Engineer: What is the target, and where does the binder sit on it?

Analyst: It is the bacterial UPF0310 protein H0X25_07715, or possibly one domain of it. The binder is a nanobody, and its site combines a helical stretch with neighboring loops.

Engineer: The target sequence is: MRSYWVGVASREHVLAAVSGGFCQLNHGKEAPLKRMQPGDRLVYYSPREAMRGGESVQAFTAIGEILDRAARQGPEVKGFSPFRRDVQYFNAREAPIKPLLPHLSFAHGTASWGQVLRRGTFRIERGDYQLIAQAMQVFGESD

The starting nanobody is: EVQLVESGGGVVQPGGSLRLSCVASRIESRYYYMAWYRQTPGNQRDWLATIRNNGFPNYADSVKGRFTVSRDNAKNTVYLQMNSLRPEDTALYYCRDYADDYWGQGTLVTVSS

Folding the sequences together gives this model.
């Protein structure tokens, strides 16, 4: 059974990950990546352009499929080697979250949907994924 | 190591135009997303525009309608066309390669009467 994941990262980190064909979650931790199976879907949400400031984004910024390769460490940065997992990213457009909020089950049934996003990585329902994929104009994923 | 070389900066009067170029020269790097930033003394770098390898751009609100980002993939070059320049556009302009989080050395733009 395919799982659907949201990862939270600044736009600049998402664009670096897309450019490299990988994902890093929860500041490079291994645990969230090990929960994912090949064929799972990942959607990135970005609250802001940069981790330390920048313009507000509040949009889904990337979407893709987890490939059949185990998580492995990437290049060392400041004495830390973040864990990465290979992703096939789809051709997609960014989609603001605000128009989707009334229709997303993880936002609708929660007292504070912002707290869910602070977890950094979380599972979502297939229906939520399909709404996000449609908003991002990803062909074939909204069916 | 990615080498990014910005050029095209200079002194221009208010209302004028400049075209900046950024040439990327690393063989192993993918230039999927490139961006332009600018920095004034004592401040952090401000994002201006990002461009995807297929040419699709995004802009900061502060420059929308005045600046246009484009790219020539055959030349590994990204451009920033700056029109209707204002004194507050005076800054050091950087290009960025998101793949390796690499920056150029910058090119200075001065808008003064």

How should I read the positions and outcomes?

Analyst: Numbering runs sequentially along each chain, with no antibody scheme. The target's helix presents Glu12, Leu15, Val18 and Ser19, while its loops supply Glu49 and the stretch from Phe90 to Glu94. All structures, and all verdicts on whether a swap strengthens, weakens or maintains binding, come from computation rather than measurement. Each variant is compared with the running best, initially the starting nanobody.

Engineer: What does Tyr98→Phe do in CDR3?

Analyst: It is strongly disfavored by the calculation. The binder's Tyr98 lies against the target's Glu12 and Leu15 and hydrogen-bonds to its Glu49. Phenylalanine keeps the ring but lacks the hydroxyl, and the variant has no reliable pose. The hydroxyl may matter as a polar group suited to these acidic surroundings.

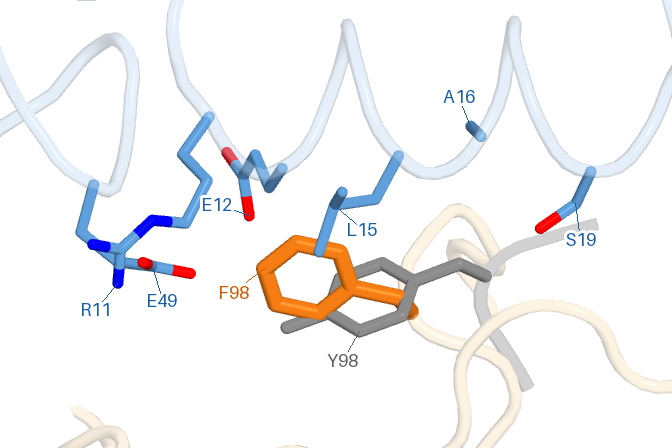
Tyr98→Phe is overlaid on the earlier pose near Glu12, Leu15 and Glu49, with the old side chain gray, the new one orange and target residues blue. Throughout, dashed lines are the polar contacts of just the one model drawn; the text counts only contacts that most of the models share.

Engineer: And Phe56→Arg, in CDR2?

Analyst: Predicted binding is reduced. The binder's Phe56 rests on the target's Arg93, whereas the arginine variant cannot be placed with confidence. Bringing a positive charge up to another positive charge is a plausible cause.

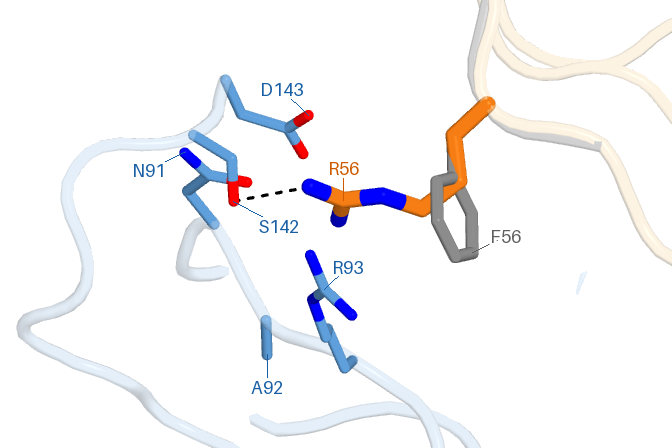
Phe56→Arg is shown with the target's Asn91, Ala92 and Arg93.

Engineer: How does Ala99→Leu fare in CDR3?

Analyst: It ranks far worse. The binder's Ala99 only grazes the target's Ser19, and with leucine there is no dependable model of the complex. A light contact need not mean spare room, and the branched side chain may crowd the helix.

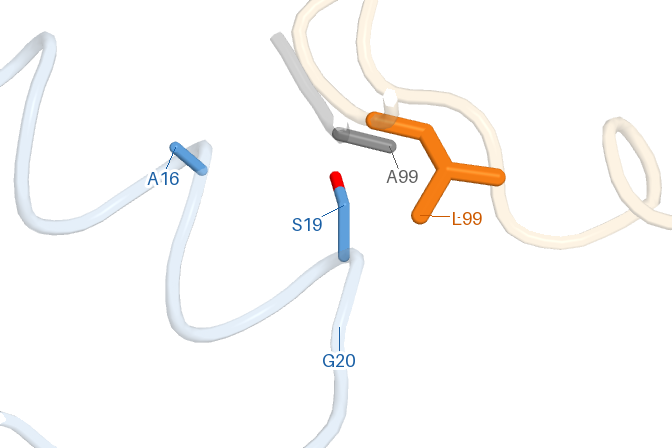
Ala99→Leu is shown with the target's Ala16, Ser19 and Gly20.

Engineer: What about Phe56→Leu?

Analyst: This swap is predicted to be helpful. Leucine sits against the target's Arg93, as phenylalanine does. An arginine's hydrocarbon stem offers a surface for nonpolar packing, so an uncharged partner makes sense, though the contacts do not reveal why leucine beats the ring. The Leu56 variant becomes the running best.

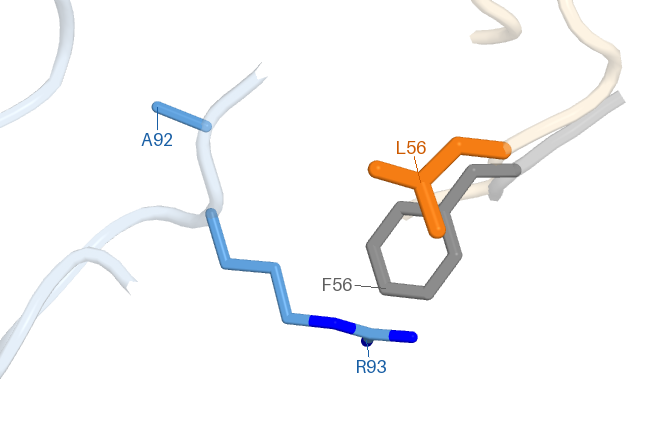
Phe56→Leu is shown with the target's Ala92 and Arg93.

Engineer: With Leu56 in place, what happens with Tyr98→Ile?

Analyst: Predicted binding is sharply reduced. In the running best, the binder's Tyr98 still covers the target's Glu12 and Leu15, although its hydrogen bond to Glu49 no longer appears. Isoleucine leaves the pose uncertain. It is shorter, branches near the backbone and has no polar tip, so it probably makes a poor substitute on this partly charged surface.

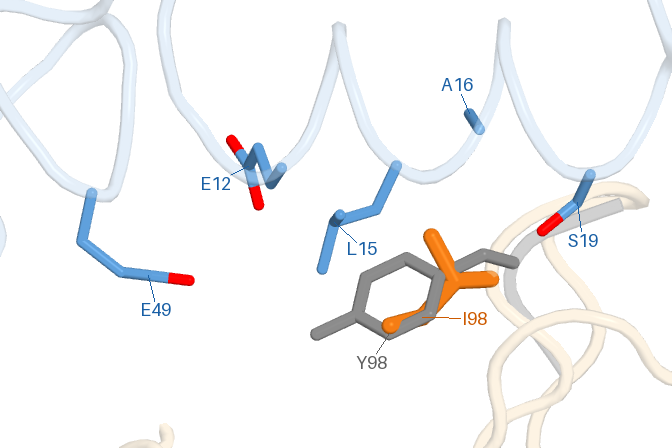
Ala16, Glu12, Leu15 and Glu49 of the target surround Tyr98→Ile, overlaid on the earlier pose.

Engineer: What does Ala99→His do on the same background?

Analyst: It ranks much worse. The binder's Ala99 now nestles against the target's Ser19, and putting histidine there yields no trustworthy pose. The ring may be too bulky for the space available in this design.

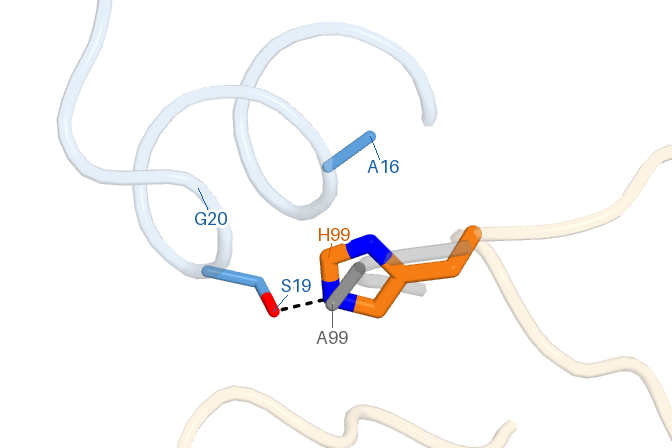
Ala99→His is shown with the target's Ala16, Ser19 and Gly20.

Engineer: Turning to CDR1, how about Tyr33→Trp?

Analyst: The calculation disfavors it heavily. The binder's Tyr33 lies across the target's Leu15 and Val18, a hydrophobic patch on the helix. Tryptophan could suit that chemistry, yet the variant finds no convincing placement. Its larger double ring may not fit where tyrosine does.

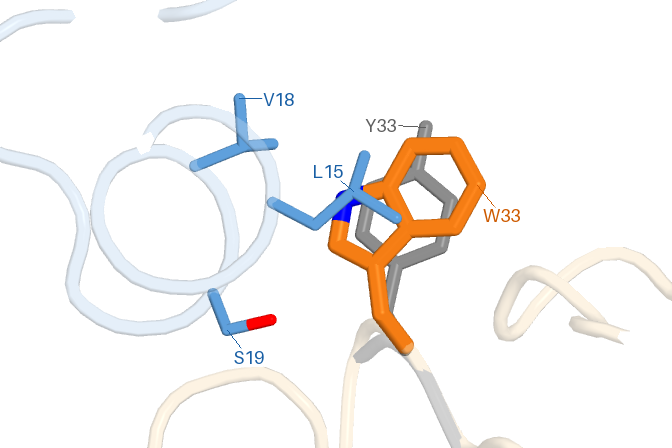
Tyr33→Trp is overlaid on the earlier pose beside the target's Leu15, Val18 and Ser19.

Engineer: And Tyr33→Phe?

Analyst: It ranks worse. Phenylalanine retains the packing on the target's Leu15 and Val18, which suggests that a single ring has a suitable shape. The missing hydroxyl seems to contribute something, but the contacts show no partner for it on the target and leave the decline unexplained.

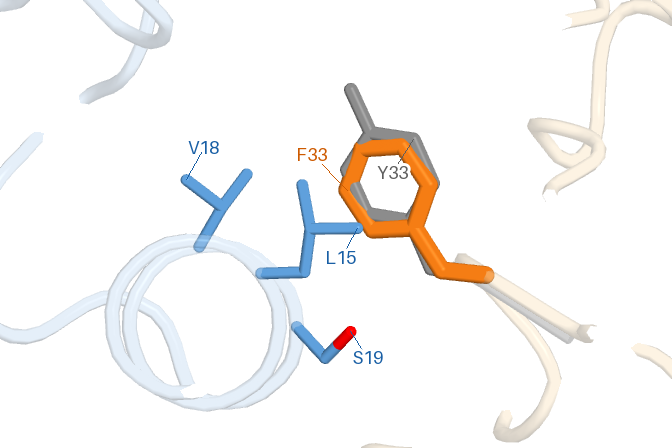
Tyr33→Phe is shown with the target's Leu15, Val18 and Ser19.

Engineer: What comes of Tyr98→Asn?

Analyst: It is predicted to be very harmful. Tyrosine's packing on the target's Glu12 and Leu15 gives way to an unresolved pose. Asparagine is polar but short, while phenylalanine has the ring without the polar group, and isoleucine has neither. Together they suggest that this binder position needs tyrosine's combination of reach, flat surface and hydroxyl.

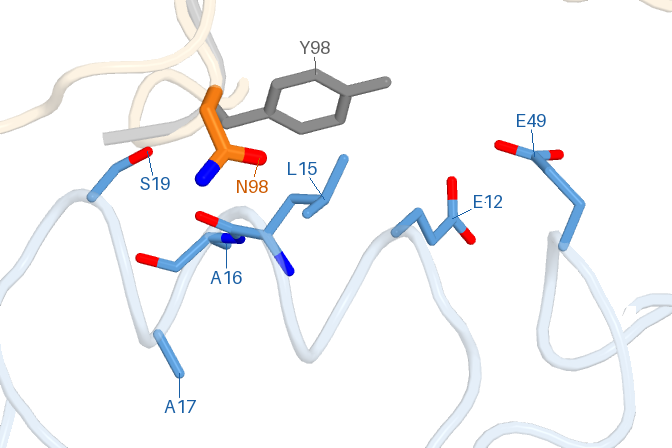
Tyr98→Asn is overlaid on the earlier pose near the target's Glu12, Leu15, Ala16 and Glu49.

Engineer: How does Ala99→Leu do now that the binder has Leu56?

Analyst: Predicted binding is reduced, though less steeply than when this swap is made in the starting design. Leucine contacts the target's Ser19, as alanine does, but the nanobody shifts its pose. That movement may be the cost of accommodating a larger side chain. Ala99 stays in the running best.

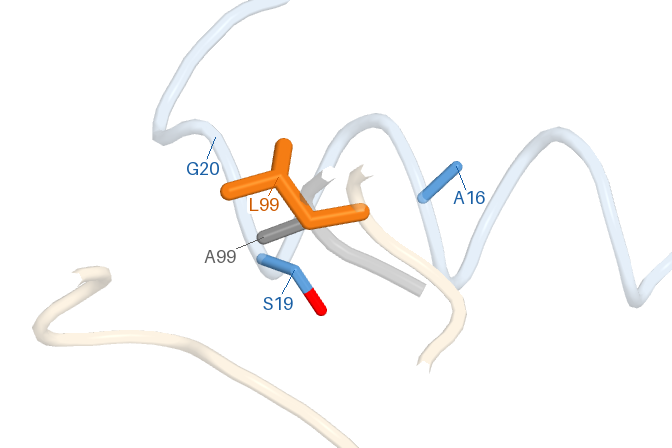
Ala99→Leu is shown in the Leu56 design with the target's Ala16, Ser19 and Gly20.

Engineer: What is the verdict on Arg52→Phe, in CDR2?

Analyst: It is strongly disfavored by the calculation. The binder's Arg52 hydrogen-bonds to the target's Asn91 and to the backbone of Ala92. Phenylalanine's side chain can form no such bonds, and the modelled complex becomes unreliable. This loop appears to call for a hydrogen-bond donor.

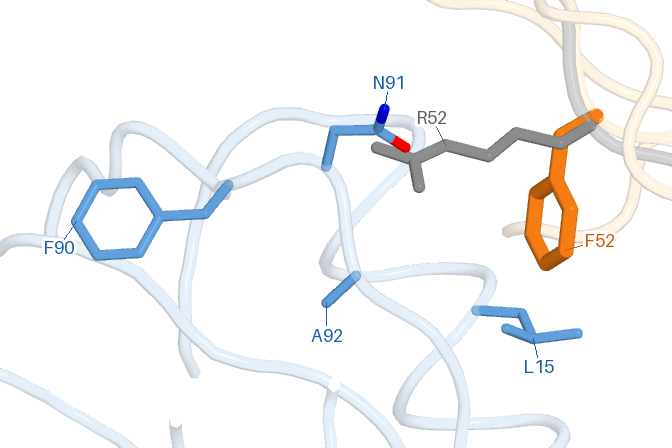
Arg52→Phe is overlaid on the earlier pose near the target's Phe90, Asn91 and Ala92.

Engineer: And Tyr33→Met?

Analyst: This variant ranks far worse. Methionine is hydrophobic, but no credible pose emerges to replace tyrosine's fit on the target's Leu15 and Val18. With tryptophan also faring very poorly and phenylalanine losing less, the likely preference is for a rigid ring of tyrosine's size.

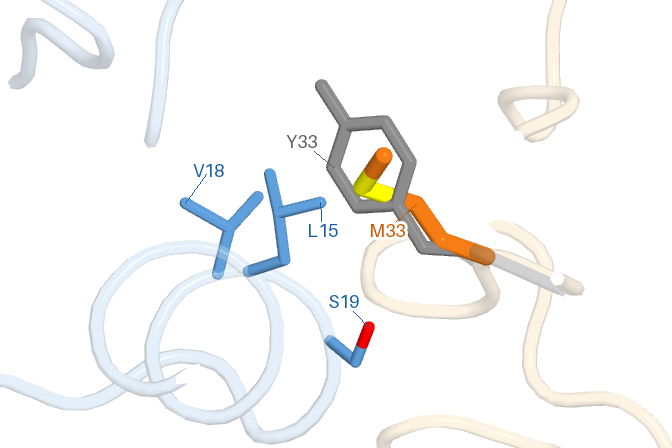
Tyr33→Met is overlaid on the earlier pose beside the target's Leu15, Val18 and Ser19.

Engineer: Next door in CDR1, what does Tyr32→Ser do?

Analyst: Predicted binding is greatly reduced. The binder's Tyr32 leans on the target's Val18 and Ser19, and with serine the docking is uncertain. Serine has a hydroxyl but very little packing surface, so the loss of nonpolar bulk is a reasonable explanation.

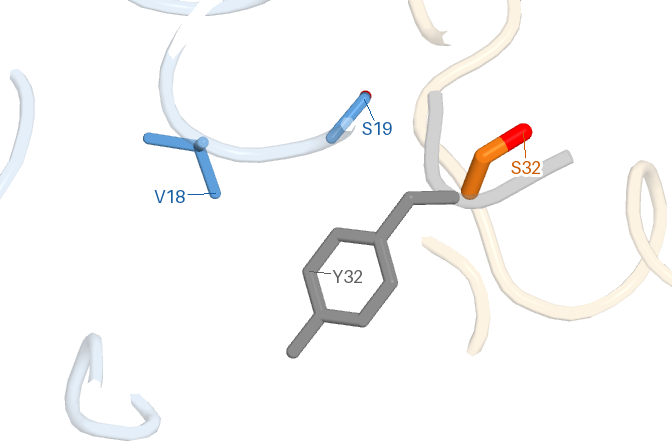
Tyr32→Ser is shown with the target's Val18 and Ser19.

Engineer: How about Arg52→Tyr?

Analyst: It is predicted to be severely harmful. In place of arginine's hydrogen bonds to the target's Asn91 and Ala92 backbone, there is no well-defined pose. Tyrosine can donate a hydrogen bond, so a donor alone seems insufficient. Both aromatic replacements lack arginine's flexibility, positive charge and broad hydrogen-bonding tip, any of which could matter.

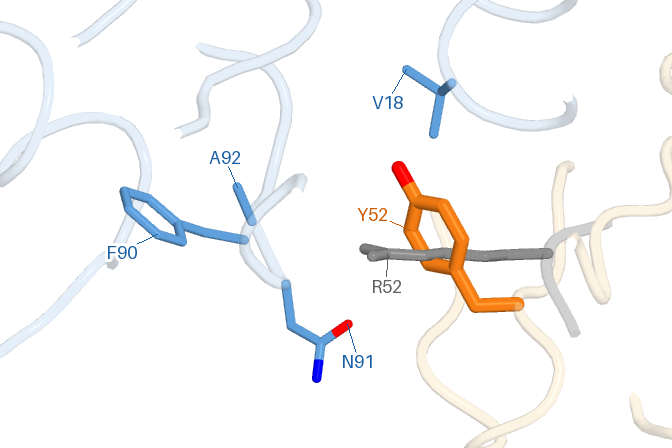
Arg52→Tyr is shown with the target's Phe90, Asn91 and Ala92.

Engineer: What happens with Tyr32→Ile?

Analyst: The calculation favors it. Isoleucine keeps the contact with the target's Ser19 and gives up the one with Val18, so the contacts alone do not account for the gain. Set beside serine, it suggests that this position benefits from some nonpolar bulk but needs neither a ring nor a hydroxyl. The running best now carries Ile32 and Leu56.

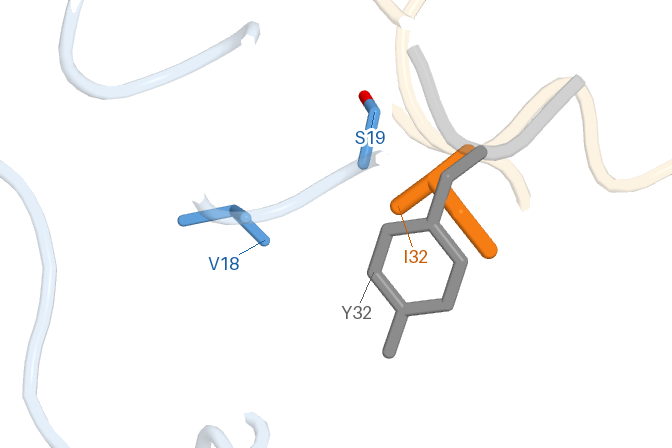
Tyr32→Ile is shown with the target's Val18 and Ser19.

Engineer: And Asn54→Ala, in CDR2?

Analyst: It ranks much worse. The binder's Asn54 hydrogen-bonds to the target's Asn91, while alanine merely brushes that residue. Two asparagines can pair through their amide groups, which a methyl group cannot do. The lost bond probably explains the drop, so Asn54 is retained.

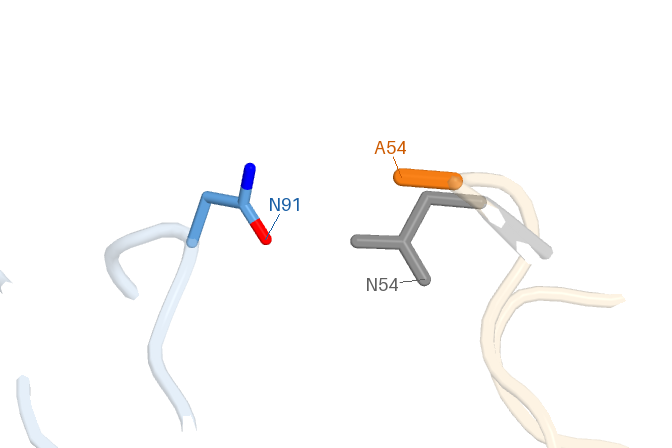
Asn54→Ala is shown with the target's Asn91.

Engineer: What does Ala99→His do with both Ile32 and Leu56 present?

Analyst: Predicted binding is improved, and this becomes the running best. Alanine makes only glancing contact with the target's Ser19 here, while histidine settles against it. The same swap ranks much worse in the Leu56 design that still has Tyr32, and position 32 is the only sequence difference between those backgrounds. Since binder positions 32 and 99 both meet Ser19, the smaller isoleucine may leave room for histidine's ring.

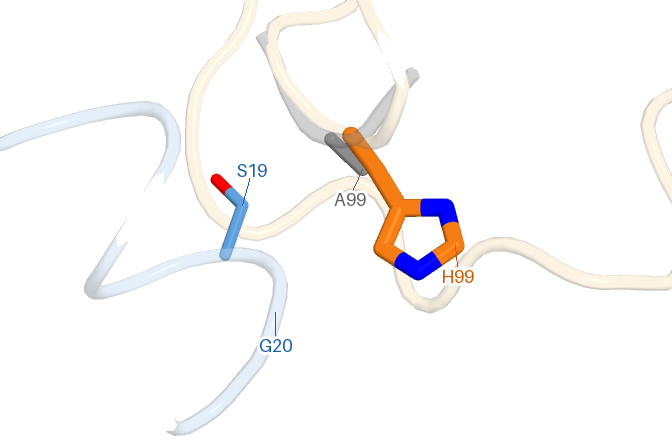
Ala99→His is shown in the design carrying Ile32 and Leu56, with the target's Ser19 and Gly20.

Engineer: Which design is the best overall?

Analyst: The one with Tyr32→Ile + Phe56→Leu + Ala99→His. It ranks far better than the start, and its interface is predicted with confidence. Its sequence is: EVQLVESGGGVVQPGGSLRLSCVASRIESRYIYMAWYRQTPGNQRDWLATIRNNGLPNYADSVKGRFTVSRDNAKNTVYLQMNSLRPEDTALYYCRDYHDDYWGQGTLVTVSS

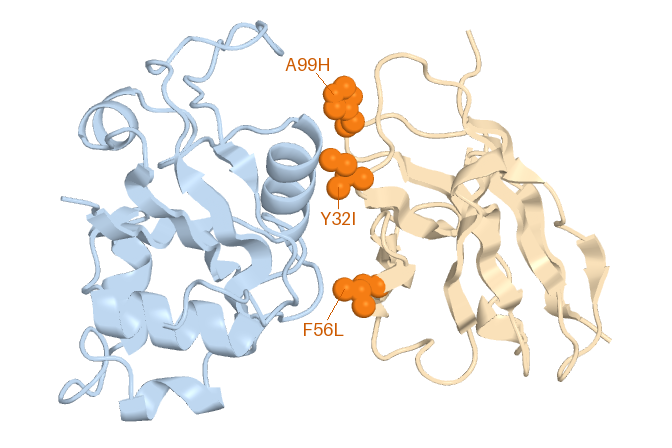
The whole final complex is shown with the target pale blue, the binder pale orange and the side chains of Ile32, Leu56 and His99 as orange spheres.

Engineer: So what does this target want from a binder?

Analyst: Along the helix, the predictions favor tyrosine at binder position 33, over the target's Leu15 and Val18, and at position 98, over its Glu12 and Leu15. Beside the target's Ser19, they favor a compact hydrophobic Ile32 paired with His99.

At the loops, they favor polar side chains with suitable reach. The binder's Arg52 bonds to the target backbone, at Phe90 and Ala92 in the final model, and its Asn54 bonds to the target's Asn91. Against the target's Arg93, an uncharged leucine at binder position 56 is preferred.

Other modelled contacts are untested by swaps. The binder's Arg96 forms a salt bridge with the target's Glu12, its Tyr37 and Trp47 engage Glu49, and its Thr50 touches Leu15. The binder's Asp61 has a backbone hydrogen bond with the target's Glu55, though that brings like charges close.

The predictions argue against replacing Tyr33 or Tyr98, even with phenylalanine, and against aromatic rings at 52, alanine at 54, a positive charge at 56 or serine at 32. They also disfavor leucine or histidine at 99 while Tyr32 remains, so those two binder positions are best chosen together.